# Designing a nanobody against a mycobacterial phage-related protein

A tyrosine stands out from the helical face of this site, with a phenylalanine one turn further along. The target is a phage-related protein from Mycobacteriaceae, possibly a single domain of it, and the binder is a 120-residue nanobody.

Target sequence: MKQIAWAGRALEDLKGFPREIVQRAGYQLFLLQTGELPKGAKPMPRIGSGCLELVVNGNGTWFRLLVAPNVDADTIWVLHCFQKKTNQTAAGDIQLAQQRLRQIP

Starting nanobody: EVQLVESGGGLVQPGGSLTLSCAASGSTLSIFILAWYRQAPGKKRELVAEINPDGSTKYMDSVKGRFTISRDNAKNSVYLQMNSLRAEDTAVYYCAAYVLLDDGRISAHWGQGTLVTVSS

Co-folded model of the target and the binder:
Amino acid sequence: MKQIAWAGRALEDLKGFPREIVQRAGYQLFLLQTGELPKGAKPMPRIGSGCLELVVNGNGTWFRLLVAPNVDADTIWVLHCFQKKTNQTAAGDIQLAQQRLRQIP
Amino acid sequence: EVQLVESGGGLVQPGGSLTLSCAASGSTLSIFILAWYRQAPGKKRELVAEINPDGSTKYMDSVKGRFTISRDNAKNSVYLQMNSLRAEDTAVYYCAAYVLLDDGRISAHWGQGTLVTVSS
Repeated sequence: MKQIAWAGRALEDLKGFPREIVQRAGYQLFLLQTGELPKGAKPMPRIGSGCLELVVNGNGTWFRLLVAPNVDADTIWVLHCFQKKTNQTAAGDIQLAQQRLRQIP
Repeated sequence: EVQLVESGGGLVQPGGSLTLSCAASGSTLSIFILAWYRQAPGKKRELVAEINPDGSTKYMDSVKGRFTISRDNAKNSVYLQMNSLRAEDTAVYYCAAYVLLDDGRISAHWGQGTLVTVSS
């Protein structure tokens, strides 16, 4: 079963979300560890081959996790966790995820 | 180490009812998200129901209104009440417990499964 690793401030950012969102995000990552694709997961090739966007909802608020599940055989990397503020912020979030992906040792 | 043991599976007729139980040892379940999964022959394991520490629940569409997940933290157990059973509910049912820890690790545990057969 792959391990979970956190790039940059991704874990700290996630922990700033409501507790229910944090735990639902953990469930999405657990599904990836078992080899299952979470419902609503979206391919994000602009970040990197095999990268995904995971969607987490709590009380009508939507959160996203950008993940790289295939950097190596043993690790799922969480690159960036954020709340969707507008339909226009996707480029900045993609760029941060790209930067963090390049910084993985 | 957390160990999960399922019980309550068996043979039941269509329209019948069955209660699955899952008891934990080695740690309390109070902080865990608890779930029932099932796997039919030749199919992928699928989430059936889950219950959060706060008691909120989520069900797969095909079992809504028929199945009820509940937890009893005092008995360190989770239950699945299955009513109006159908042939397509035939599967091995698995209890699972997971939580995202403060250090970012996922603690996840599975039971060995209990077989439910729904047939005439």

Residues are numbered sequentially along each chain, not by an antibody scheme. Every structure here is predicted, and every effect on binding is computed from those models rather than measured.

In the starting model, target Tyr27 hydrogen-bonds to binder Tyr37 and lies against binder Leu47 and Tyr98. Target Phe30 meets binder Tyr98, Ile106, Ala108 and Trp110. In CDR3, Asp102 and Gly104 form backbone hydrogen bonds with target Lys15 and Trp6, respectively. Each step is compared with the working design, the best sequence up to that point.

## Step 1: E50W

E50W, in CDR2, is predicted to be beneficial and enters the working design. Glu50 only grazes target Tyr27, and the tryptophan likewise makes light contact, with target Phe30 and Glu36.

The nanobody also repositions. Binder Phe32 reaches target Gln23, binder Ile33 reaches target Tyr27 and Phe30, and binder Asp54 leaves the like charge of target Glu20. Binder Tyr98 and Ala108 lose Tyr27 and Phe30, respectively. The gain may owe more to this rearrangement than to the indole's own contacts.

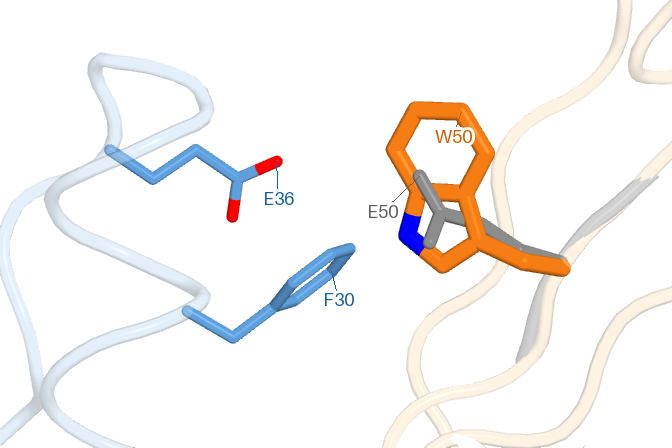
E50W with target Phe30 and Glu36, the old binder overlaid on the new pose; the old side chain is gray, the new one orange and target residues blue. The close-ups each come from a single predicted structure, whose polar contacts are dashed; a bond that most other predictions lack is treated as absent in the text.

## Step 2: N52T/I106L

With N52T/I106L, predicted binding is essentially unchanged, and neither substitution is kept. In CDR2, Asn52 rests on target Tyr27, whereas threonine finds no lasting partner. In CDR3, Leu106 keeps target Phe30 but exchanges target Gly26 and Leu29 for Gln33. The pose moves, bringing binder Trp50 onto Tyr27 and taking binder Ile33 off Phe30, among other changes. Gains and losses may roughly cancel.

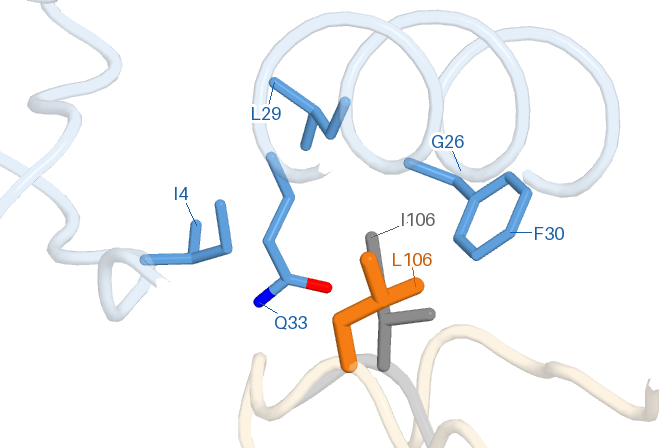
I106L with target Ile4, Gly26, Leu29, Phe30 and Gln33.

## Step 3: N52L

N52L ranks higher and is carried forward. Both side chains lie against target Tyr27, so the contacts alone do not explain the gain. Leucine resembles asparagine in shape but replaces the polar amide with hydrocarbon, which plausibly suits an aromatic ring and costs less to remove from water.

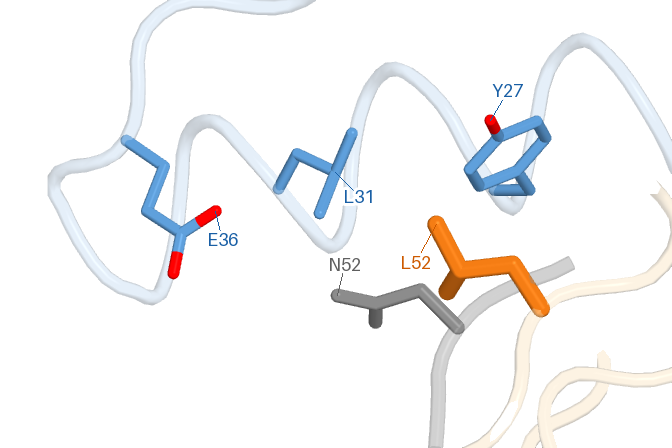
N52L with target Tyr27, Leu31 and Glu36.

## Step 4: D102S/I106F

D102S/I106F is predicted to be strongly deleterious and is discarded. In the working design, Asp102 makes its backbone hydrogen bond with target Lys15, and Ile106 fits against target Gly26, Leu29 and Phe30. The variant cannot be placed reliably, so its contacts are unknown. A phenyl ring might crowd the helix, or serine might unsettle the loop; the pair does not separate these possibilities.

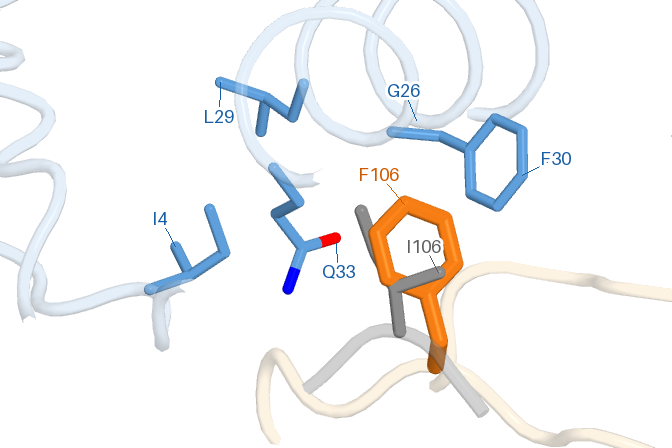
I106F with target Ile4, Gly26, Leu29, Phe30 and Gln33.

## Step 5: L52I

L52I reduces predicted binding, so leucine stays. Isoleucine contacts target Arg24 instead of Tyr27, in an altered pose. Binder Trp50 gains Tyr27 and binder Asp54 forms a salt bridge with Arg24, but binder Pro53 and Ile106 lose target Tyr27 and Gly26, respectively.

Notice that isoleucine and threonine, both branched at the β-carbon, miss Tyr27, while asparagine and leucine, branched one carbon further out, reach it. This suggests that shape matters alongside hydrophobicity, although threonine was tried only in a pair.

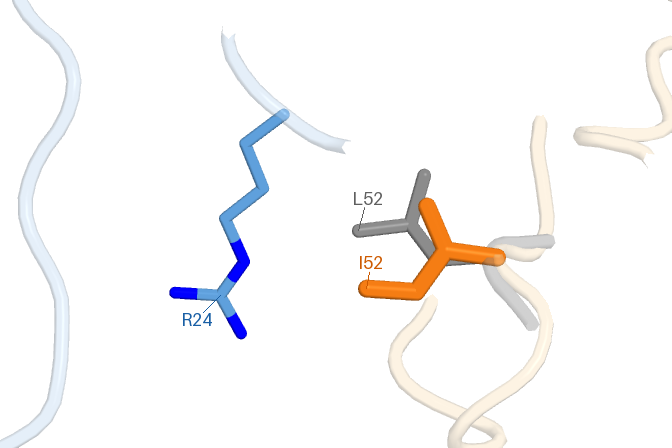
L52I with target Arg24, the old binder overlaid on the new pose.

## Step 6: T28V/S30G

T28V/S30G, in CDR1, greatly improves predicted binding, and both substitutions join the working design. Position 28 has no stable target contact before or after. Ser30 has none either, and Gly30 merely brushes target Val22 and Gln23.

Their neighbours do more as the pose adjusts. Binder Leu29 meets target Lys15, binder Ile31 forms a backbone hydrogen bond with Gln23, and binder Phe32 settles onto target Gly26. Binder Trp50 and Leu100 give up some packing, and the salt bridge from binder Lys58 to target Glu36 disappears. Glycine's flexibility may let the loop approach the helix, but neither substitution is tested alone, so the credit belongs to the pair.

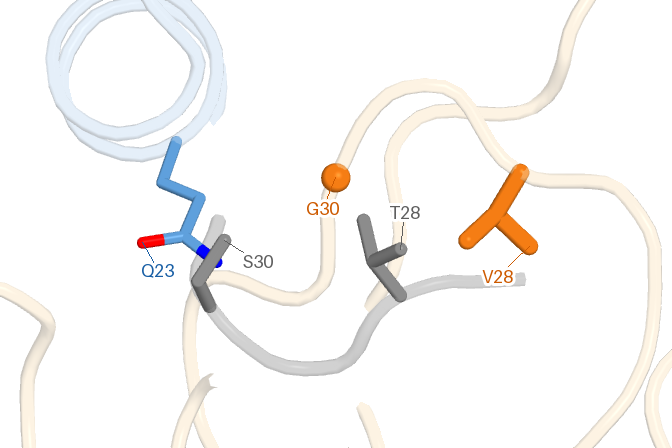
T28V/S30G with target Gln23, the old binder overlaid on the new pose.

## Step 7: F32M

F32M is expected to hurt and is not adopted. Binder Phe32 spans target Gln23, Gly26, Tyr27 and Phe30, while methionine retains only Gly26 and Tyr27. A glycine leaves a hollow in a helix surface, and a broad ring probably covers it better than a thin, flexible chain.

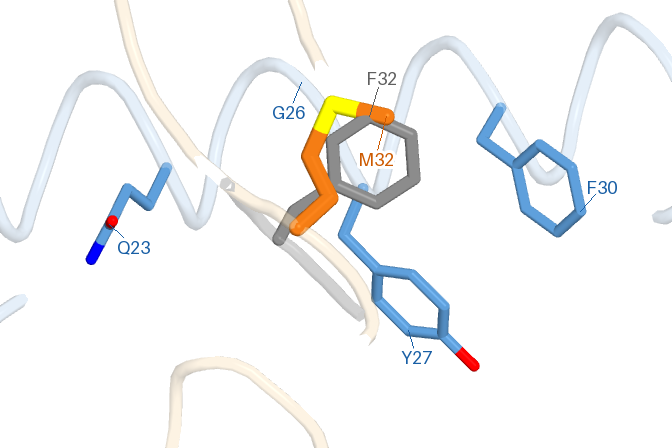
F32M with target Gln23, Gly26, Tyr27 and Phe30.

## Step 8: I33T

I33T ranks lower, leaving isoleucine in place. This CDR1 residue lies against target Tyr27 and Phe30, whereas threonine only skims Tyr27. Threonine preserves the β-branch but is shorter and polar, so lost hydrophobic contact is the likely cost.

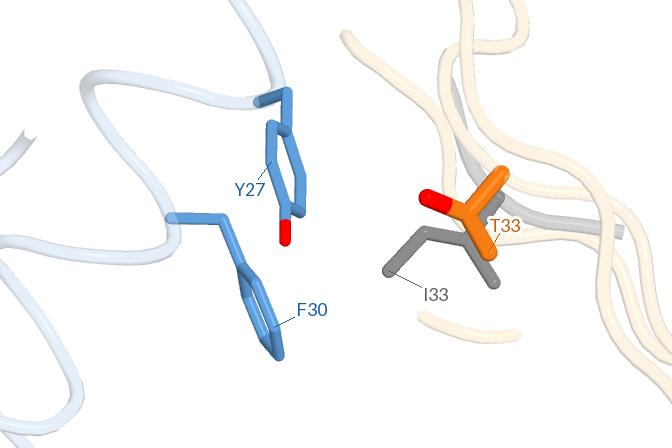
I33T with target Tyr27 and Phe30.

## Step 9: P53Q/G104S

Predicted binding is sharply reduced by P53Q/G104S, and the pair is dropped. Binder Pro53 ordinarily touches target Gln23, and Gly104 makes the backbone hydrogen bond with Trp6 on a target strand. No dependable pose emerges for the variant. Proline restricts a backbone and glycine permits unusual angles, so either replacement could distort its loop.

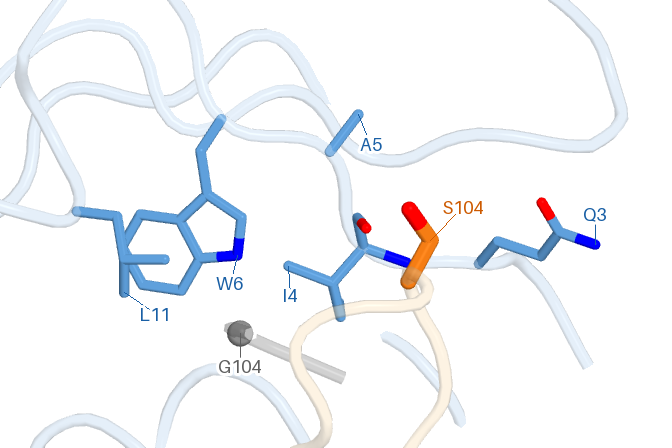
G104S with target Gln3, Ile4, Ala5, Trp6 and Leu11, the variant overlaid on the earlier design's pose.

## Step 10: I106L

On its own, I106L is predicted to be neutral, and the working design keeps isoleucine. Ile106 now contacts target Ile4, Leu29, Phe30 and Gln33; leucine preserves all but Gln33. This largely hydrophobic patch appears to accept either isomer, consistent with step 2.

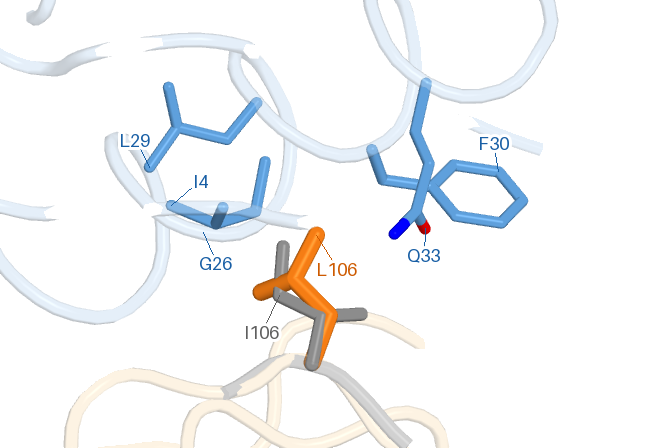
I106L with target Ile4, Gly26, Leu29, Phe30 and Gln33.

## Step 11: F32Y/Y98E

F32Y/Y98E ranks far lower and is set aside. Binder Phe32 and Tyr98 both bear on target Phe30 beforehand, but the variant's placement is too uncertain to interpret. The added hydroxyl at 32 may not fit against the helix, and glutamate at 98 would put a charge beside a nonpolar ring. Either or both could be responsible.

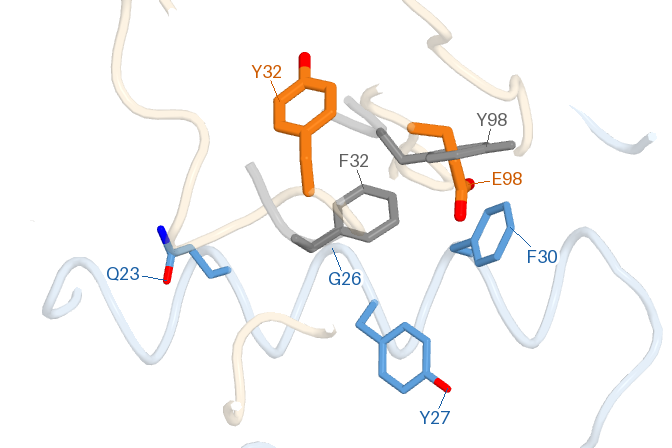
F32Y/Y98E with target Gln23, Gly26, Tyr27 and Phe30, the variant overlaid on the earlier design's pose.

## Step 12: L29W

L29W, in the binder's CDR1, leaves predicted binding about the same and is not retained. Leucine leans on target Lys15; tryptophan instead lies against target Arg19 and makes a backbone hydrogen bond with it, as does binder Val28. Binder Leu100 gains target Gly26, while binder Ile106 loses target Ile4. New contacts need not bring a net gain.

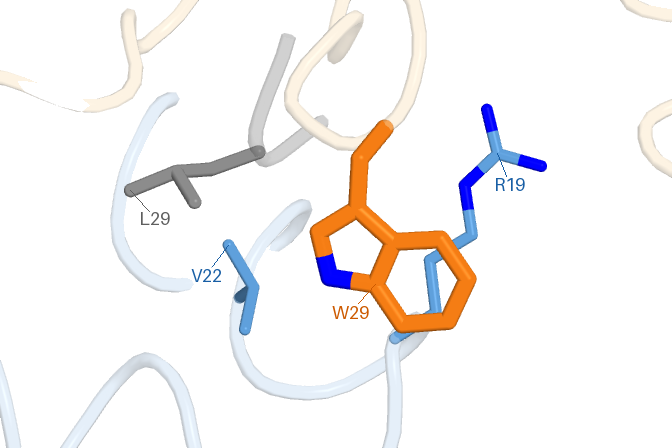
L29W with target Arg19 and Val22, the old binder overlaid on the new pose.

## Step 13: F32H

F32H is expected to hurt substantially, so phenylalanine remains. Histidine keeps target Gly26, Tyr27 and Phe30 but loses Gln23, and binder Ile106 comes away from Phe30. These modest changes hardly explain so large a drop. One inference is that burying histidine's polar nitrogens is costly here, even when its ring fits.

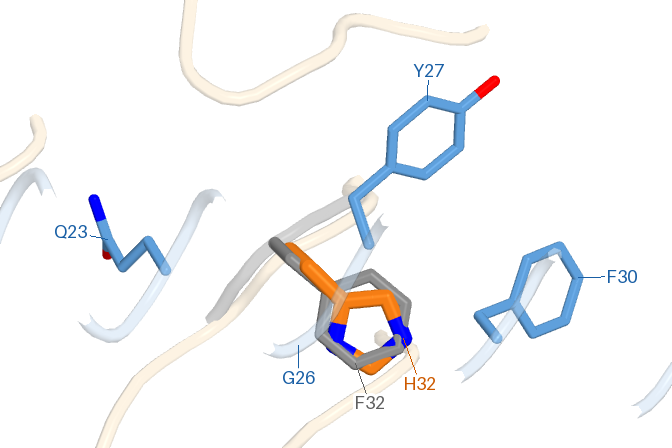
F32H with target Gln23, Gly26, Tyr27 and Phe30.

## Step 14: F32V

F32V is predicted to be deleterious and is rejected. Like methionine, valine holds target Gly26 and Tyr27 but misses Gln23 and Phe30. Binder Ile106 also trades target Gln33 for Gly26. Both smaller nonpolar residues fare less badly than histidine, suggesting that polarity costs more at this position than reduced coverage.

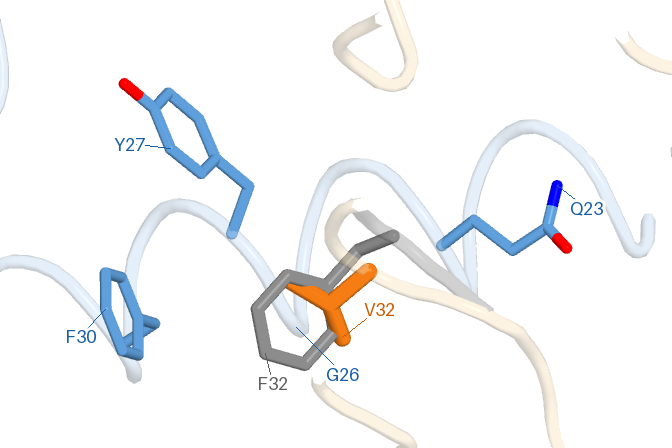
F32V with target Gln23, Gly26, Tyr27 and Phe30.

## Step 15: D103L

D103L ranks far below the working design, which stays as it is. Binder Asp103 has only glancing contact with target Trp6 and Leu11, yet the leucine variant yields no trustworthy pose. The contacts do not account for this. Aspartate often stabilizes turns, and here it may shape CDR3 for the backbone hydrogen bonds on either side.

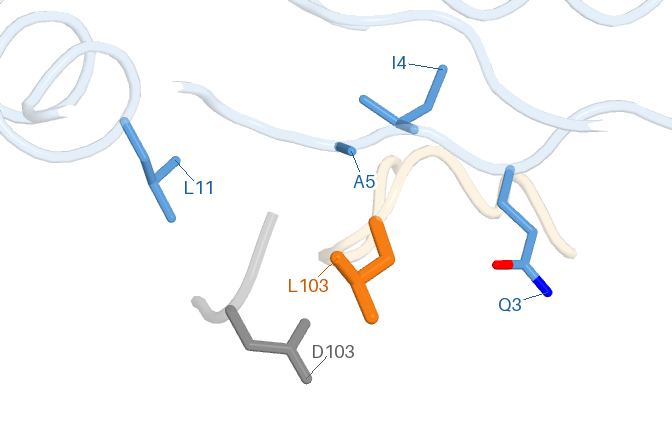
D103L with target Gln3, Ile4, Ala5 and Leu11, the variant overlaid on the earlier design's pose.

## Step 16: I33F/G104W

I33F/G104W greatly reduces predicted binding and is not carried forward. Binder Ile33 normally meets target Tyr27 and Phe30, and Gly104 hydrogen-bonds to target Trp6. With both enlarged, the modelled complex is unreliable. Crowding at either position is plausible, as is a changed CDR3 backbone, but the effects cannot be separated.

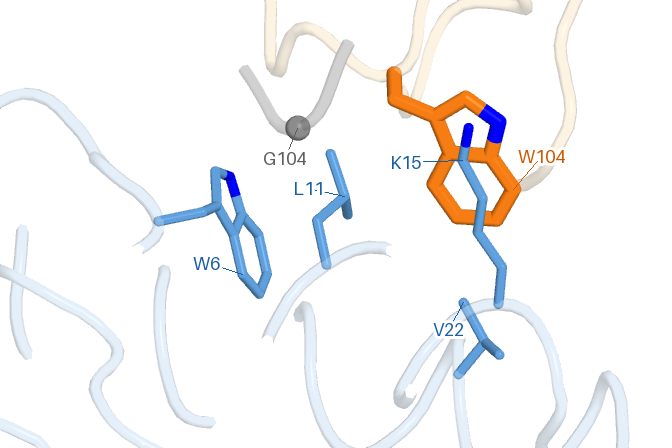
G104W with target Trp6, Leu11, Lys15 and Val22.

## The resulting design: T28V/S30G/E50W/N52L

The best design combines steps 1, 3 and 6. It ranks far higher than the start, and its interface is predicted with confidence.

Final sequence: EVQLVESGGGLVQPGGSLTLSCAASGSVLGIFILAWYRQAPGKKRELVAWILPDGSTKYMDSVKGRFTISRDNAKNSVYLQMNSLRAEDTAVYYCAAYVLLDDGRISAHWGQGTLVTVSS

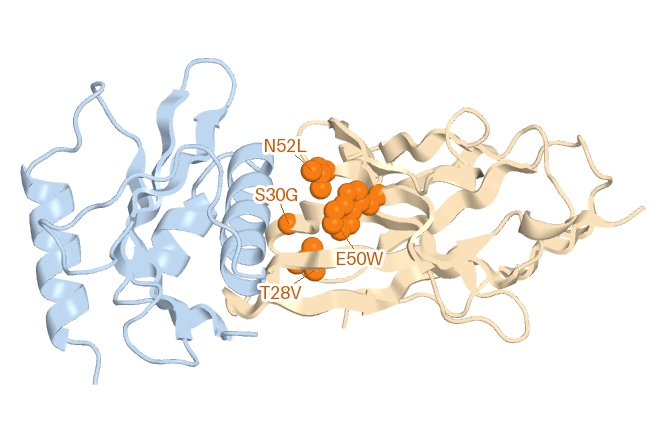
The whole final complex, with the target pale blue, the binder pale orange and side chains that differ from the start as orange spheres.

## What this target wants from a binder

The predictions favor nonpolar coverage of the target helix around Gly26, Tyr27 and Phe30. On the binder, that means phenylalanine at 32, isoleucine at 33, leucine at 52, and isoleucine or leucine at 106, with Tyr98 also resting on Phe30. Tryptophan is preferred to glutamate at 50, and Val28 and Gly30 are favored together; these gains appear largely indirect.

Around this core, the model places backbone hydrogen bonds between binder Ile31, Asp102 and Gly104 and target Gln23, Lys15 and Trp6, respectively. Framework Asn73 and Asn76 hydrogen-bond to target Arg19.

The predictions argue against smaller or polar residues at binder position 32, threonine at 33, isoleucine at 52 and leucine at 103. They also favor leaving the binder's Asp102–Asp103–Gly104 segment intact: every variant that alters it ranks far lower, although only D103L does so without a second substitution.